Substitutions in a nanobody designed against a DUF3347 domain-containing protein

The target was a DUF3347 domain-containing protein from Sphingobacteriaceae.

Target sequence: MKYLTVLSAISISLALLTACNQTSNNTANVKDSVSSDSTKVNLVTMKDDQINSTYKSYTDLKNALVSANVKNAQKASLLLSETLTNIKGCGNTALIAKEISNSTDIKEQRKSFIPLSSDLIALMKNAEVEKGELYVQYCPMANSGKGAFWMASTKAINNPYYGEEMLNCGETKETITTTK

Starting nanobody, numbered sequentially along the chain: DVQLVESGGGSVQAGGSLRLSCAASGKLGSKYAMGWFRQAPGKEREGVAAGSSGTGSTYYADSVKGRFTVSLDNAENTVYLQMNSLKPEDTALYYCAAYDFSSSRRPPNGGFNYWGQGTQVTVSS

In silico complex, binder last:
């Protein structure tokens, strides 16, 4: 009889020092001041193709949470988890995305999306934006009144934590643009 | 600095109406949210309703939807809460709150930067 010895003792320790959580770089231009605040959809391109793929999967997940579509959120978050596994330092964030992909409860998916979004915002702030703008959006009512963030390529407010119950809760807090 | 001053609380019988108002004494930036939280005895504080100056969006908790109406007067930095068809379970201390999207202040353990002292709403059966 064969026994399986699965010891993943090495992967957890390195995952705690994730690029997704770091704020050390300023490759992305983060502004708290005047920017182009049009409501038009922006095409956003990052220099790194892995970052572009990550943002696409993040956006699909966000949109599924907006529509309260549990199955689409599972599918998008599984792809997001796989993409994050390939980014050095994003292992813990990939585990959060994997947790969402396994959840059948929209409320639990949205709850886990809070730290996931924060990690992805940090990743995108450290990335080099090549084209377009990202909007960091915030609803102070979300997370039981503690507030929560997300990213969008449009200034329109489509709240992923409430969906139709409070679709328009939020405003753009920051704009991430190209570095000059 | 911004201070919030609530008014309009009081006692009413079930089915009655009250209107709360809250004005900011300082000037908020051009992008802000204002809203109402409530805390009943022995319960956690909960969001009731809020409005946003930028998009004009409103939020309502499920328990008050259709009965309460929030509105903002952006020129006066004032939020109102019209409470109709009041029920005994609406009895609580109601707090006004504001968030200034242009402020560099980090919301501490809450999602809002500024909080009022609260105004009591009591609904008797």
């Amino acid at each position: 009889m064969k026994y399986l010895t699965v010891l993943s003792a090495i992967s957890i320790s390195l995952a705690l020092l994730t690029a997704c959580n770091q704020t050390s770089n300023n490759t992305a231009n983060v502004k708290d001041s005047v920017s182009s605040d049009s409501t038009k959809v922006n095409l956003v391109t990052m220099k790194d193709d892995q970052i572009n793929s990550t943002y696409k999967s993040y956006t699909d997940l966000k949109n599924a949470l907006v529509s309260a579509n549990v199955k689409n959120a599972q599918k998008a978050s599984l792809l997001l988890s796989e993409t994050l596994t390939n980014i050095k330092g994003c292992g813990n964030t990939a585990l959060i995305a994997k947790e969402i992909s396994n959840s059948t409860d929209i409320k639990e998916q949205r709850k886990s999306f809070i730290p996931l979004s924060s990690d992805l915002i940090a990743l995108m702030k450290n990335a080099e934006v090549e084209k377009g703008e990202l909007y960091v959006q915030y609803c102070p009512m979300a997370n039981s009144g503690k507030g929560a963030f997300w990213m969008a390529s449009t200034k329109a407010i489509n709240n992923p934590y409430y969906g139709e119950e409070m679709l328009n809760c939020g405003e753009t807090k920051e704009t991430i643009t190209t570095t000059k | 600095d911004v201070q919030l001053v609530e008014s309009g609380g009081g006692s009413v019988q079930a089915g009655g109406s009250l209107r709360l108002s809250c004005a900011a004494s300082g000037k908020l930036g051009s992008k802000y949210a204002m809203g109402w939280f409530r805390q009943a005895p022995g319960k956690e504080r909960e969001g009731v309703a809020a409005g946003s100056s930028g998009t004009g969006s409103t939020y309502y908790a499920d328990s008050v939807k259709g009965r309460f109406t929030v509105s903002l007067d952006n020129a006066e930095n004032t939020v109102y809460l019209q409470m109709n068809s009041l029920k005994p379970e609406d009895t609580a201390l109601y707090y006004c709150a504001a968030y200034d999207f242009s402020s560099s202040r980090r919301p501490p353990n809450g999602g809002f930067n500024y909080w009022g002292q609260g105004t009591q709403v009591t609904v008797s059966s």

All structures and binding effects described here were predicted by computation, not measured.

(1) The starting nanobody was the reference for T58I/G111D. Its T58 had grazed target M166, and the G111 backbone had hydrogen-bonded to target Y138 and G145. The mutant was flagged as probably binding far more loosely. It had no reliable pose, but a side chain at position 111 may have disturbed the close backbone approach that glycine allowed.

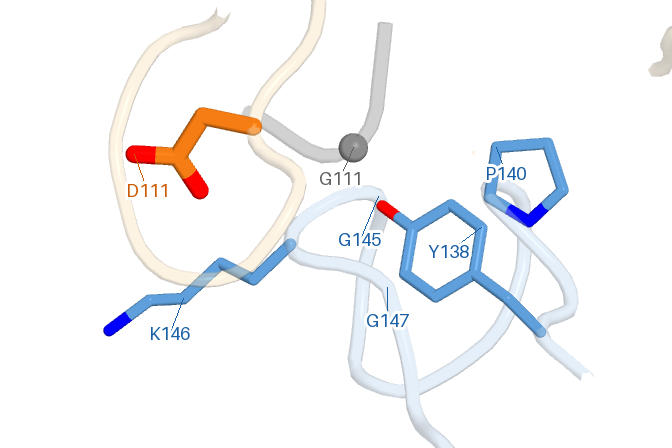
G111D with target Y138, P140, G145, K146 and G147, showing the old residue in gray, the new in orange and the target in blue. In every panel, a dashed line is a polar contact in that particular model; the description keeps to bonds found in a majority of the models.

(2) Y59N/S102R/F112Y replaced Y59, which lay against target M141, Y162 and M166, S102, which had no stable contact, and F112, which covered target P140 and M141. Predicted affinity fell sharply. No dependable pose emerged, although removing the ring at position 59 plausibly cost hydrophobic packing.

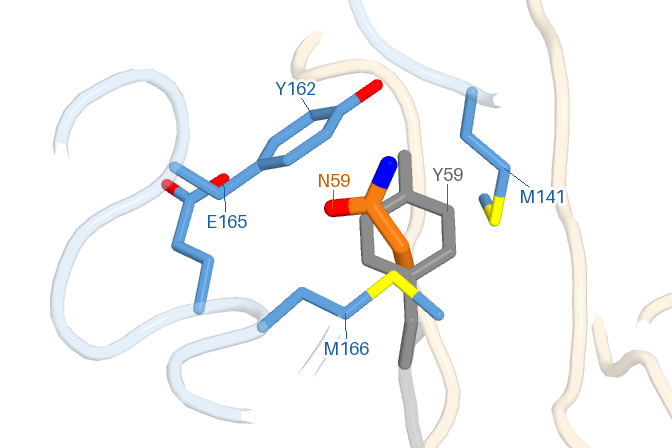
Y59N with target M141, Y162, E165 and M166.

(3) Before S57G/F101L, binder S57 had hydrogen-bonded to the target N168 backbone, and F101 had rested on target Y138, E171 and K173. The predicted outcome was a loss of affinity. The mutant could not be placed confidently, so losing the hydroxyl or the ring remained only a possible explanation.

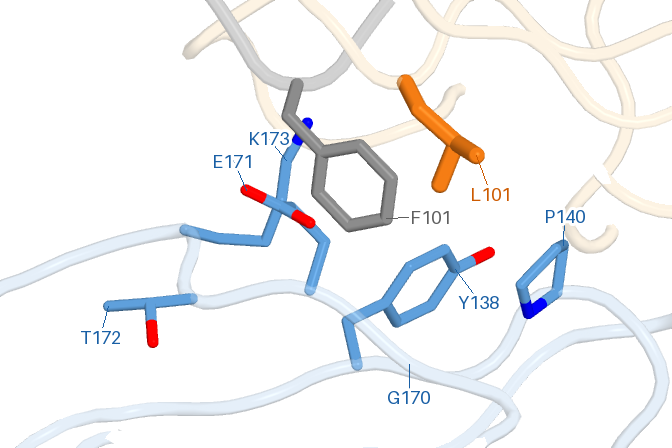
F101L with target Y138, P140, E171 and K173.

(4) T55Q/Y59K/S103P changed Y59 together with T55 and S103, whose backbones bonded to target E171 and K173, respectively. As modeled, it appeared to impair binding severely. No convincing pose was found. Lysine may have suited the target methionines poorly, and proline may have distorted CDR3.

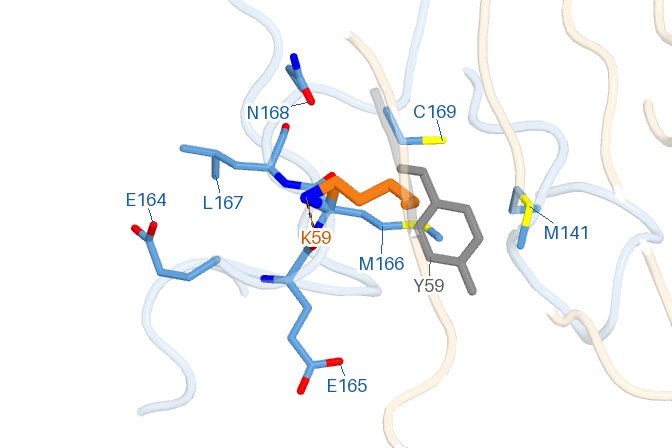
Y59K with target M141 and E164 through C169.

(5) Y32V/A33I/F112M altered Y32, which had no lasting contact, A33, which brushed target P140, and F112, which covered target P140 and M141. According to the model, it likely enhanced binding greatly, and it became the reference. In a shifted pose, I33 reached target M166 and C169, while M112 kept the old contacts and added packing and a backbone bond with target G145. Framework F37 and R45 engaged target S144, although F37 left target M141 and CDR2 lost bonds to target E171. A better hydrophobic fit may have contributed, but no substitution was tested alone.

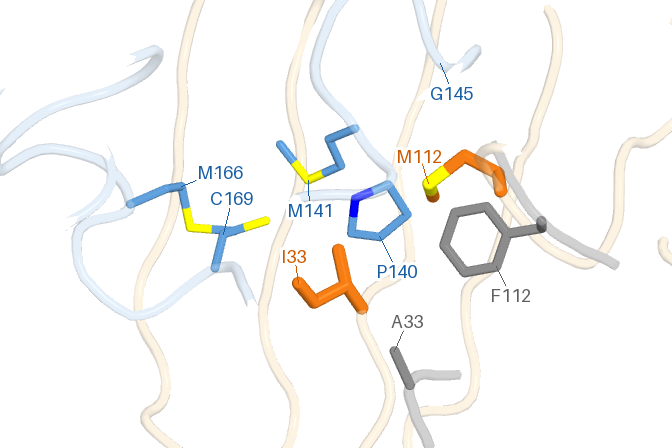
F112M and A33I with target P140, M141, G145, M166 and C169.

(6) I33L/G54D changed I33, which touched target M166 and C169, and G54, by now without a stable partner. Predicted affinity rose, and this mutant became the reference. L33 and framework F37 both settled on target M141, while D54 made no persistent contact. Better enclosure of that methionine was one possible cause, though the two substitutions were not separated.

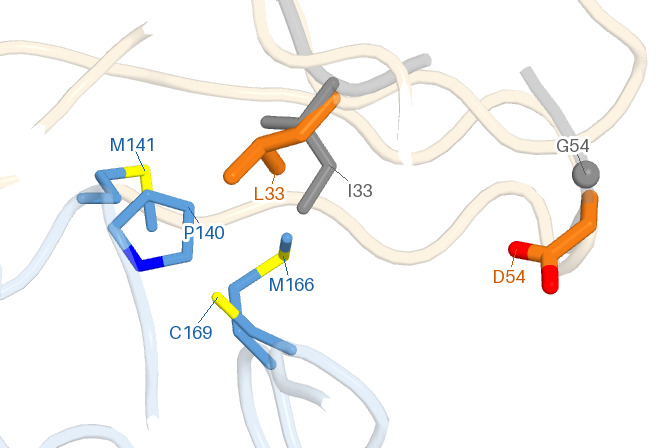
I33L and G54D with target P140, M141, M166 and C169.

(7) Before T58S/Y59I/F101N, binder T58 had skimmed target E165 and M166, Y59 had lain on both and on target Y162, and F101 had covered target P140, G170 and E171. The prediction flagged much looser binding. S58 lost contact, I59 met only target M166 and C169, and N101 hydrogen-bonded to target E171 and K173. The new polar contacts apparently could not replace the aromatic packing.

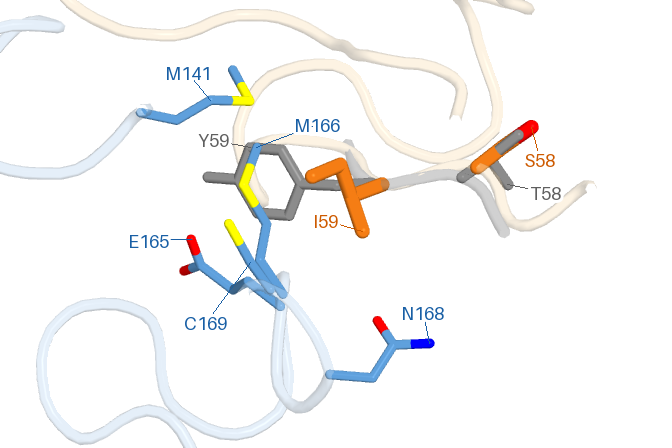
Y59I and T58S with target M141, E165, M166, N168 and C169, the old binder superimposed on the new pose.

(8) Y99D/G111T replaced Y99, which lay on target P140 and hydrogen-bonded to target E171, and G111, whose backbone bonded to target Y138 and K146. Predicted affinity dropped steeply, with no trustworthy pose. Repulsion between D99 and target E171, or crowding by the branched threonine, could have been responsible.

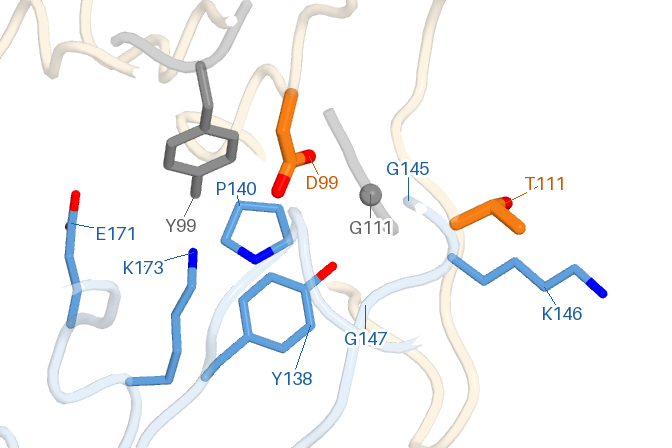
G111T and Y99D with target Y138, P140, G145, K146 and E171.

(9) R106T/N109R changed R106, salt-bridged to target E171 but close to the like-charged target K173, and N109, which grazed target K146. A loss of affinity was predicted. T106 only brushed target K173, and R109 found no steady partner, suggesting that nothing compensated for the lost salt bridge.

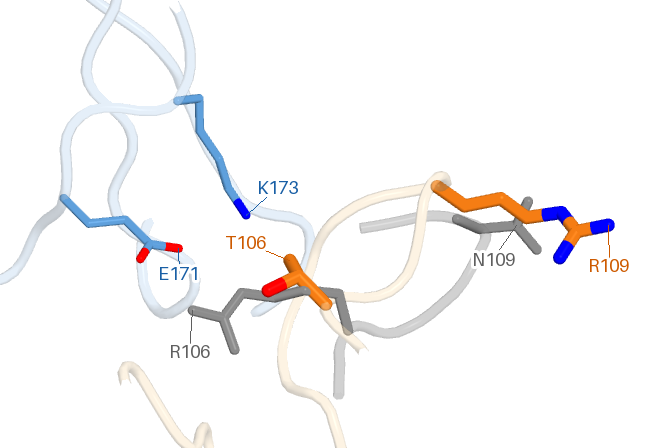
R106T and N109R with target E171 and K173.

(10) L33M/S52Y/G111L altered L33 on target M141, S52 at the edge of target M166, and G111, bonded to target Y138 and K146. In the model, it appeared to weaken binding greatly. M33 spread over target M141, M166 and C169, and Y52 reached target N168. However, L111 lost the backbone bonds, and framework E44 and R45 lost their links to target K111 and S144. These losses probably outweighed the added packing.

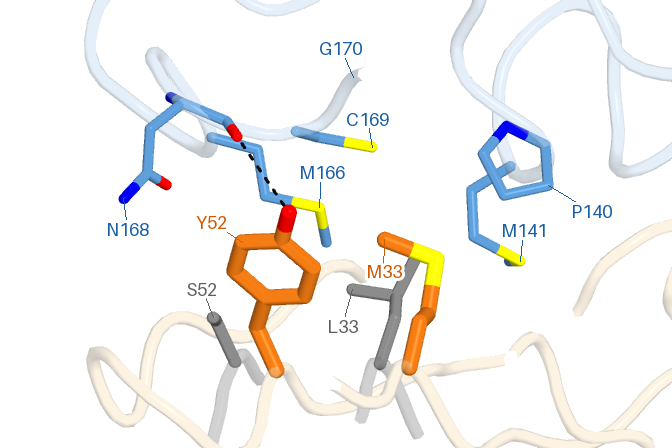
L33M and S52Y with target P140, M141, M166, N168 and C169.

(11) S57M/R106Y replaced S57, in light contact with target E165 and M166, and R106, paired with target E171. By the model's account, it likely diminished binding. M57 lay against target M166 and N168, and Y106 against target K173. This seemingly failed to offset the missing salt bridge and the departure of binder F101 from target P140.

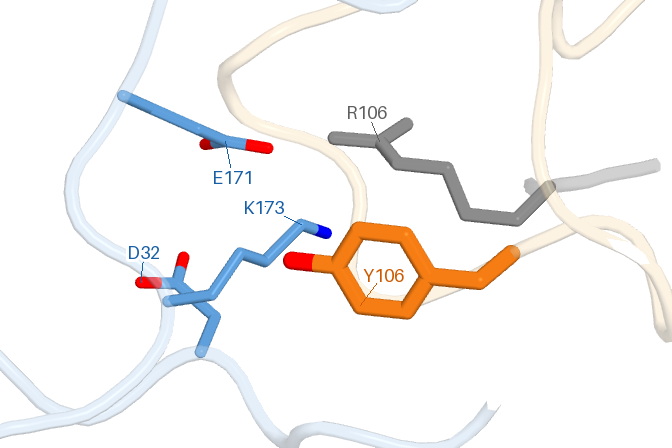
R106Y with target D32, E171 and K173.

(12) L33A/R106S/N109D changed residues that had touched target M141, E171 and, faintly, K146, respectively. It was flagged as probably far looser than the reference in predicted binding. A33 still met target M141, S106 hydrogen-bonded to target K173, and D109 remained marginal. Binder F37 left target M141, and the salt bridges to target E171 and K111 disappeared, which together may explain the loss.

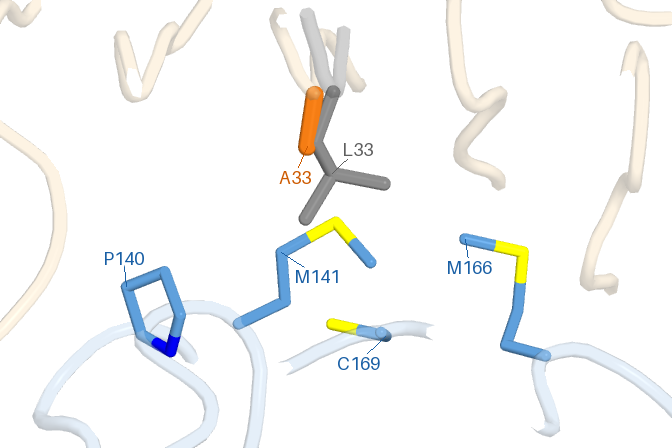
L33A with target P140, M141, M166 and C169.

(13) G51F/M112W replaced G51, which skimmed target M166, and M112, which covered target P140 and M141 and bonded to target G145. Predicted affinity stayed about the same, and the reference was kept. F51 made no stable contact, while W112 retained the packing and hydrogen-bonded to the target P140 backbone. New bonds from binder K31 to target N168 and G170 may have balanced the withdrawal of binder L33 and F37 from target M141.

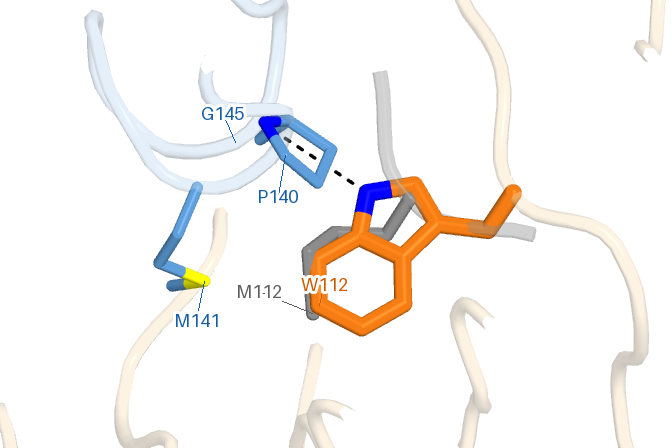
M112W with target P140, M141 and G145.

(14) Before T55S/Y99D, binder T55 had brushed target N168, and Y99 had engaged target P140 and E171. The predicted outcome was a large loss of affinity. The pose shifted, S55 had no steady contact, and D99 kept only target P140. Binder Y59 and K65 both left target E165. An acid near target E171 was the likelier cause, though it was not isolated.

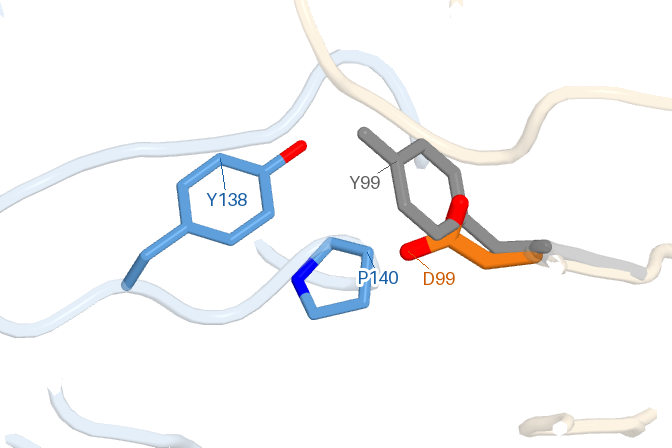
Y99D with target Y138 and P140, the old binder superimposed on the new pose.

(15) L33I/Y59F changed L33 on target M141 and Y59 on target Y162, E165 and M166. As modeled, it appeared to leave binding essentially unaffected, and it was not carried forward. F59 kept the same partners, suggesting that the ring mattered more than the hydroxyl. I33 returned to target M166 and C169, casting doubt on whether leucine alone explained the gain in mutant 6.

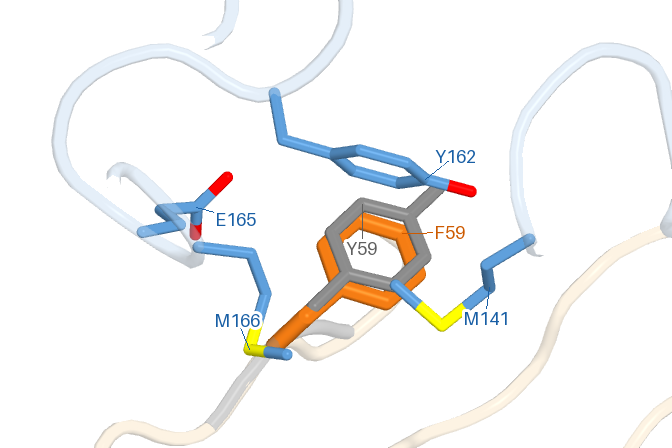
Y59F with target M141, Y162, E165 and M166.

(16) K31R/Y99D/G110E altered Y99, on target P140 and E171, along with K31, which grazed target G170, and G110, which grazed target Y138 and K146. The model indicated that it likely diminished binding greatly. R31 had no stable partner, and the E110 backbone bonded to target Y138. As in mutant 14, the pose moved and D99 lacked the bond to target E171, again consistent with charge repulsion.

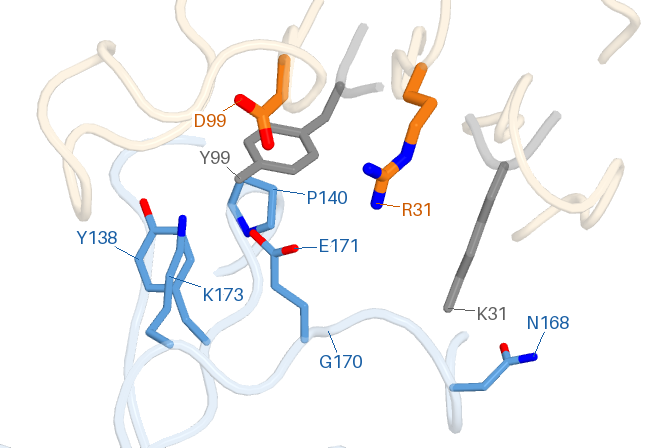
Y99D and K31R with target Y138, P140, N168, G170 and E171.

(17) S52L/R106S replaced S52, at the edge of target M166, and R106, paired with target E171. Its predicted binding was flagged as probably indistinguishable from that of the reference, which was retained. S106 merely brushed target K173, but L52 nestled against target M166, N168 and C169, and binder K31 bonded to the target N168 and G170 backbones. These gains may have compensated for the lost salt bridges to target E171 and K111.

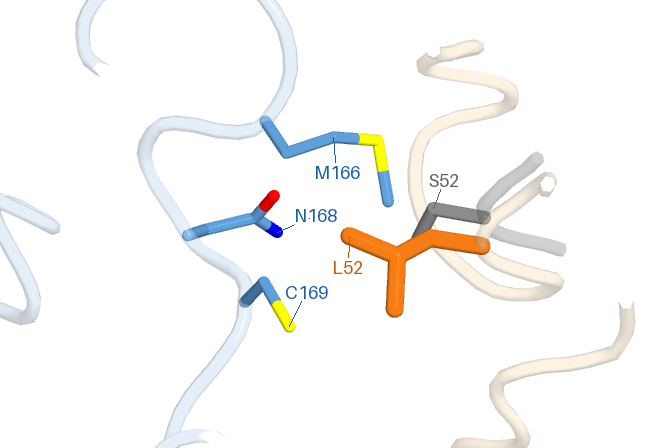
S52L with target M166, N168 and C169.

The best design overall was mutant 6, which carried Y32V/A33L/G54D/F112M relative to the start. It was predicted to bind far better than the starting nanobody, with moderate confidence in its interface.

Final sequence: DVQLVESGGGSVQAGGSLRLSCAASGKLGSKVLMGWFRQAPGKEREGVAAGSSDTGSTYYADSVKGRFTVSLDNAENTVYLQMNSLKPEDTALYYCAAYDFSSSRRPPNGGMNYWGQGTQVTVSS

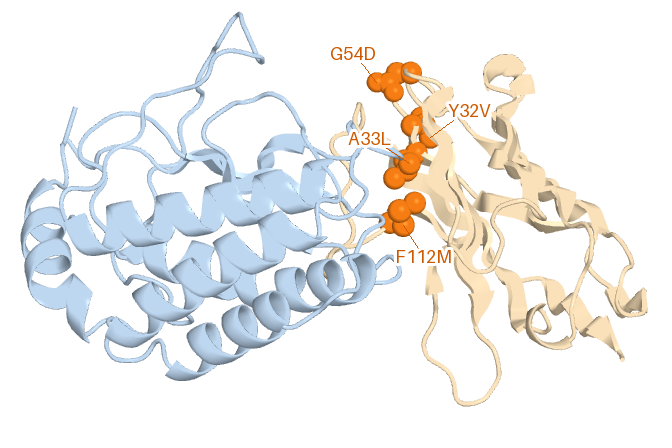
The final complex, with the target in pale blue, the binder in pale orange and side chains that differ from the start as orange spheres.

The predictions favored hydrophobic cover over target P140, M141 and M166: leucine or isoleucine at binder position 33, methionine or tryptophan at 112, and tyrosine or phenylalanine at 59. They also favored binder Y99 and F101 beside target P140 and E171, and glycine at 111 for backbone bonding to target Y138 and K146. Framework F37 and R45 held target S144, while binder E44, D62 and K65 paired with target K111, K107 and E165, respectively. Binder R106 seemed worth keeping, as its loss was tolerated only alongside S52L.

The predictions disfavored a nonaromatic residue at binder position 59 or 101, aspartate at 99, and every replacement tried for G111. Because all mutants combined substitutions, these preferences remained inferences from recurring patterns.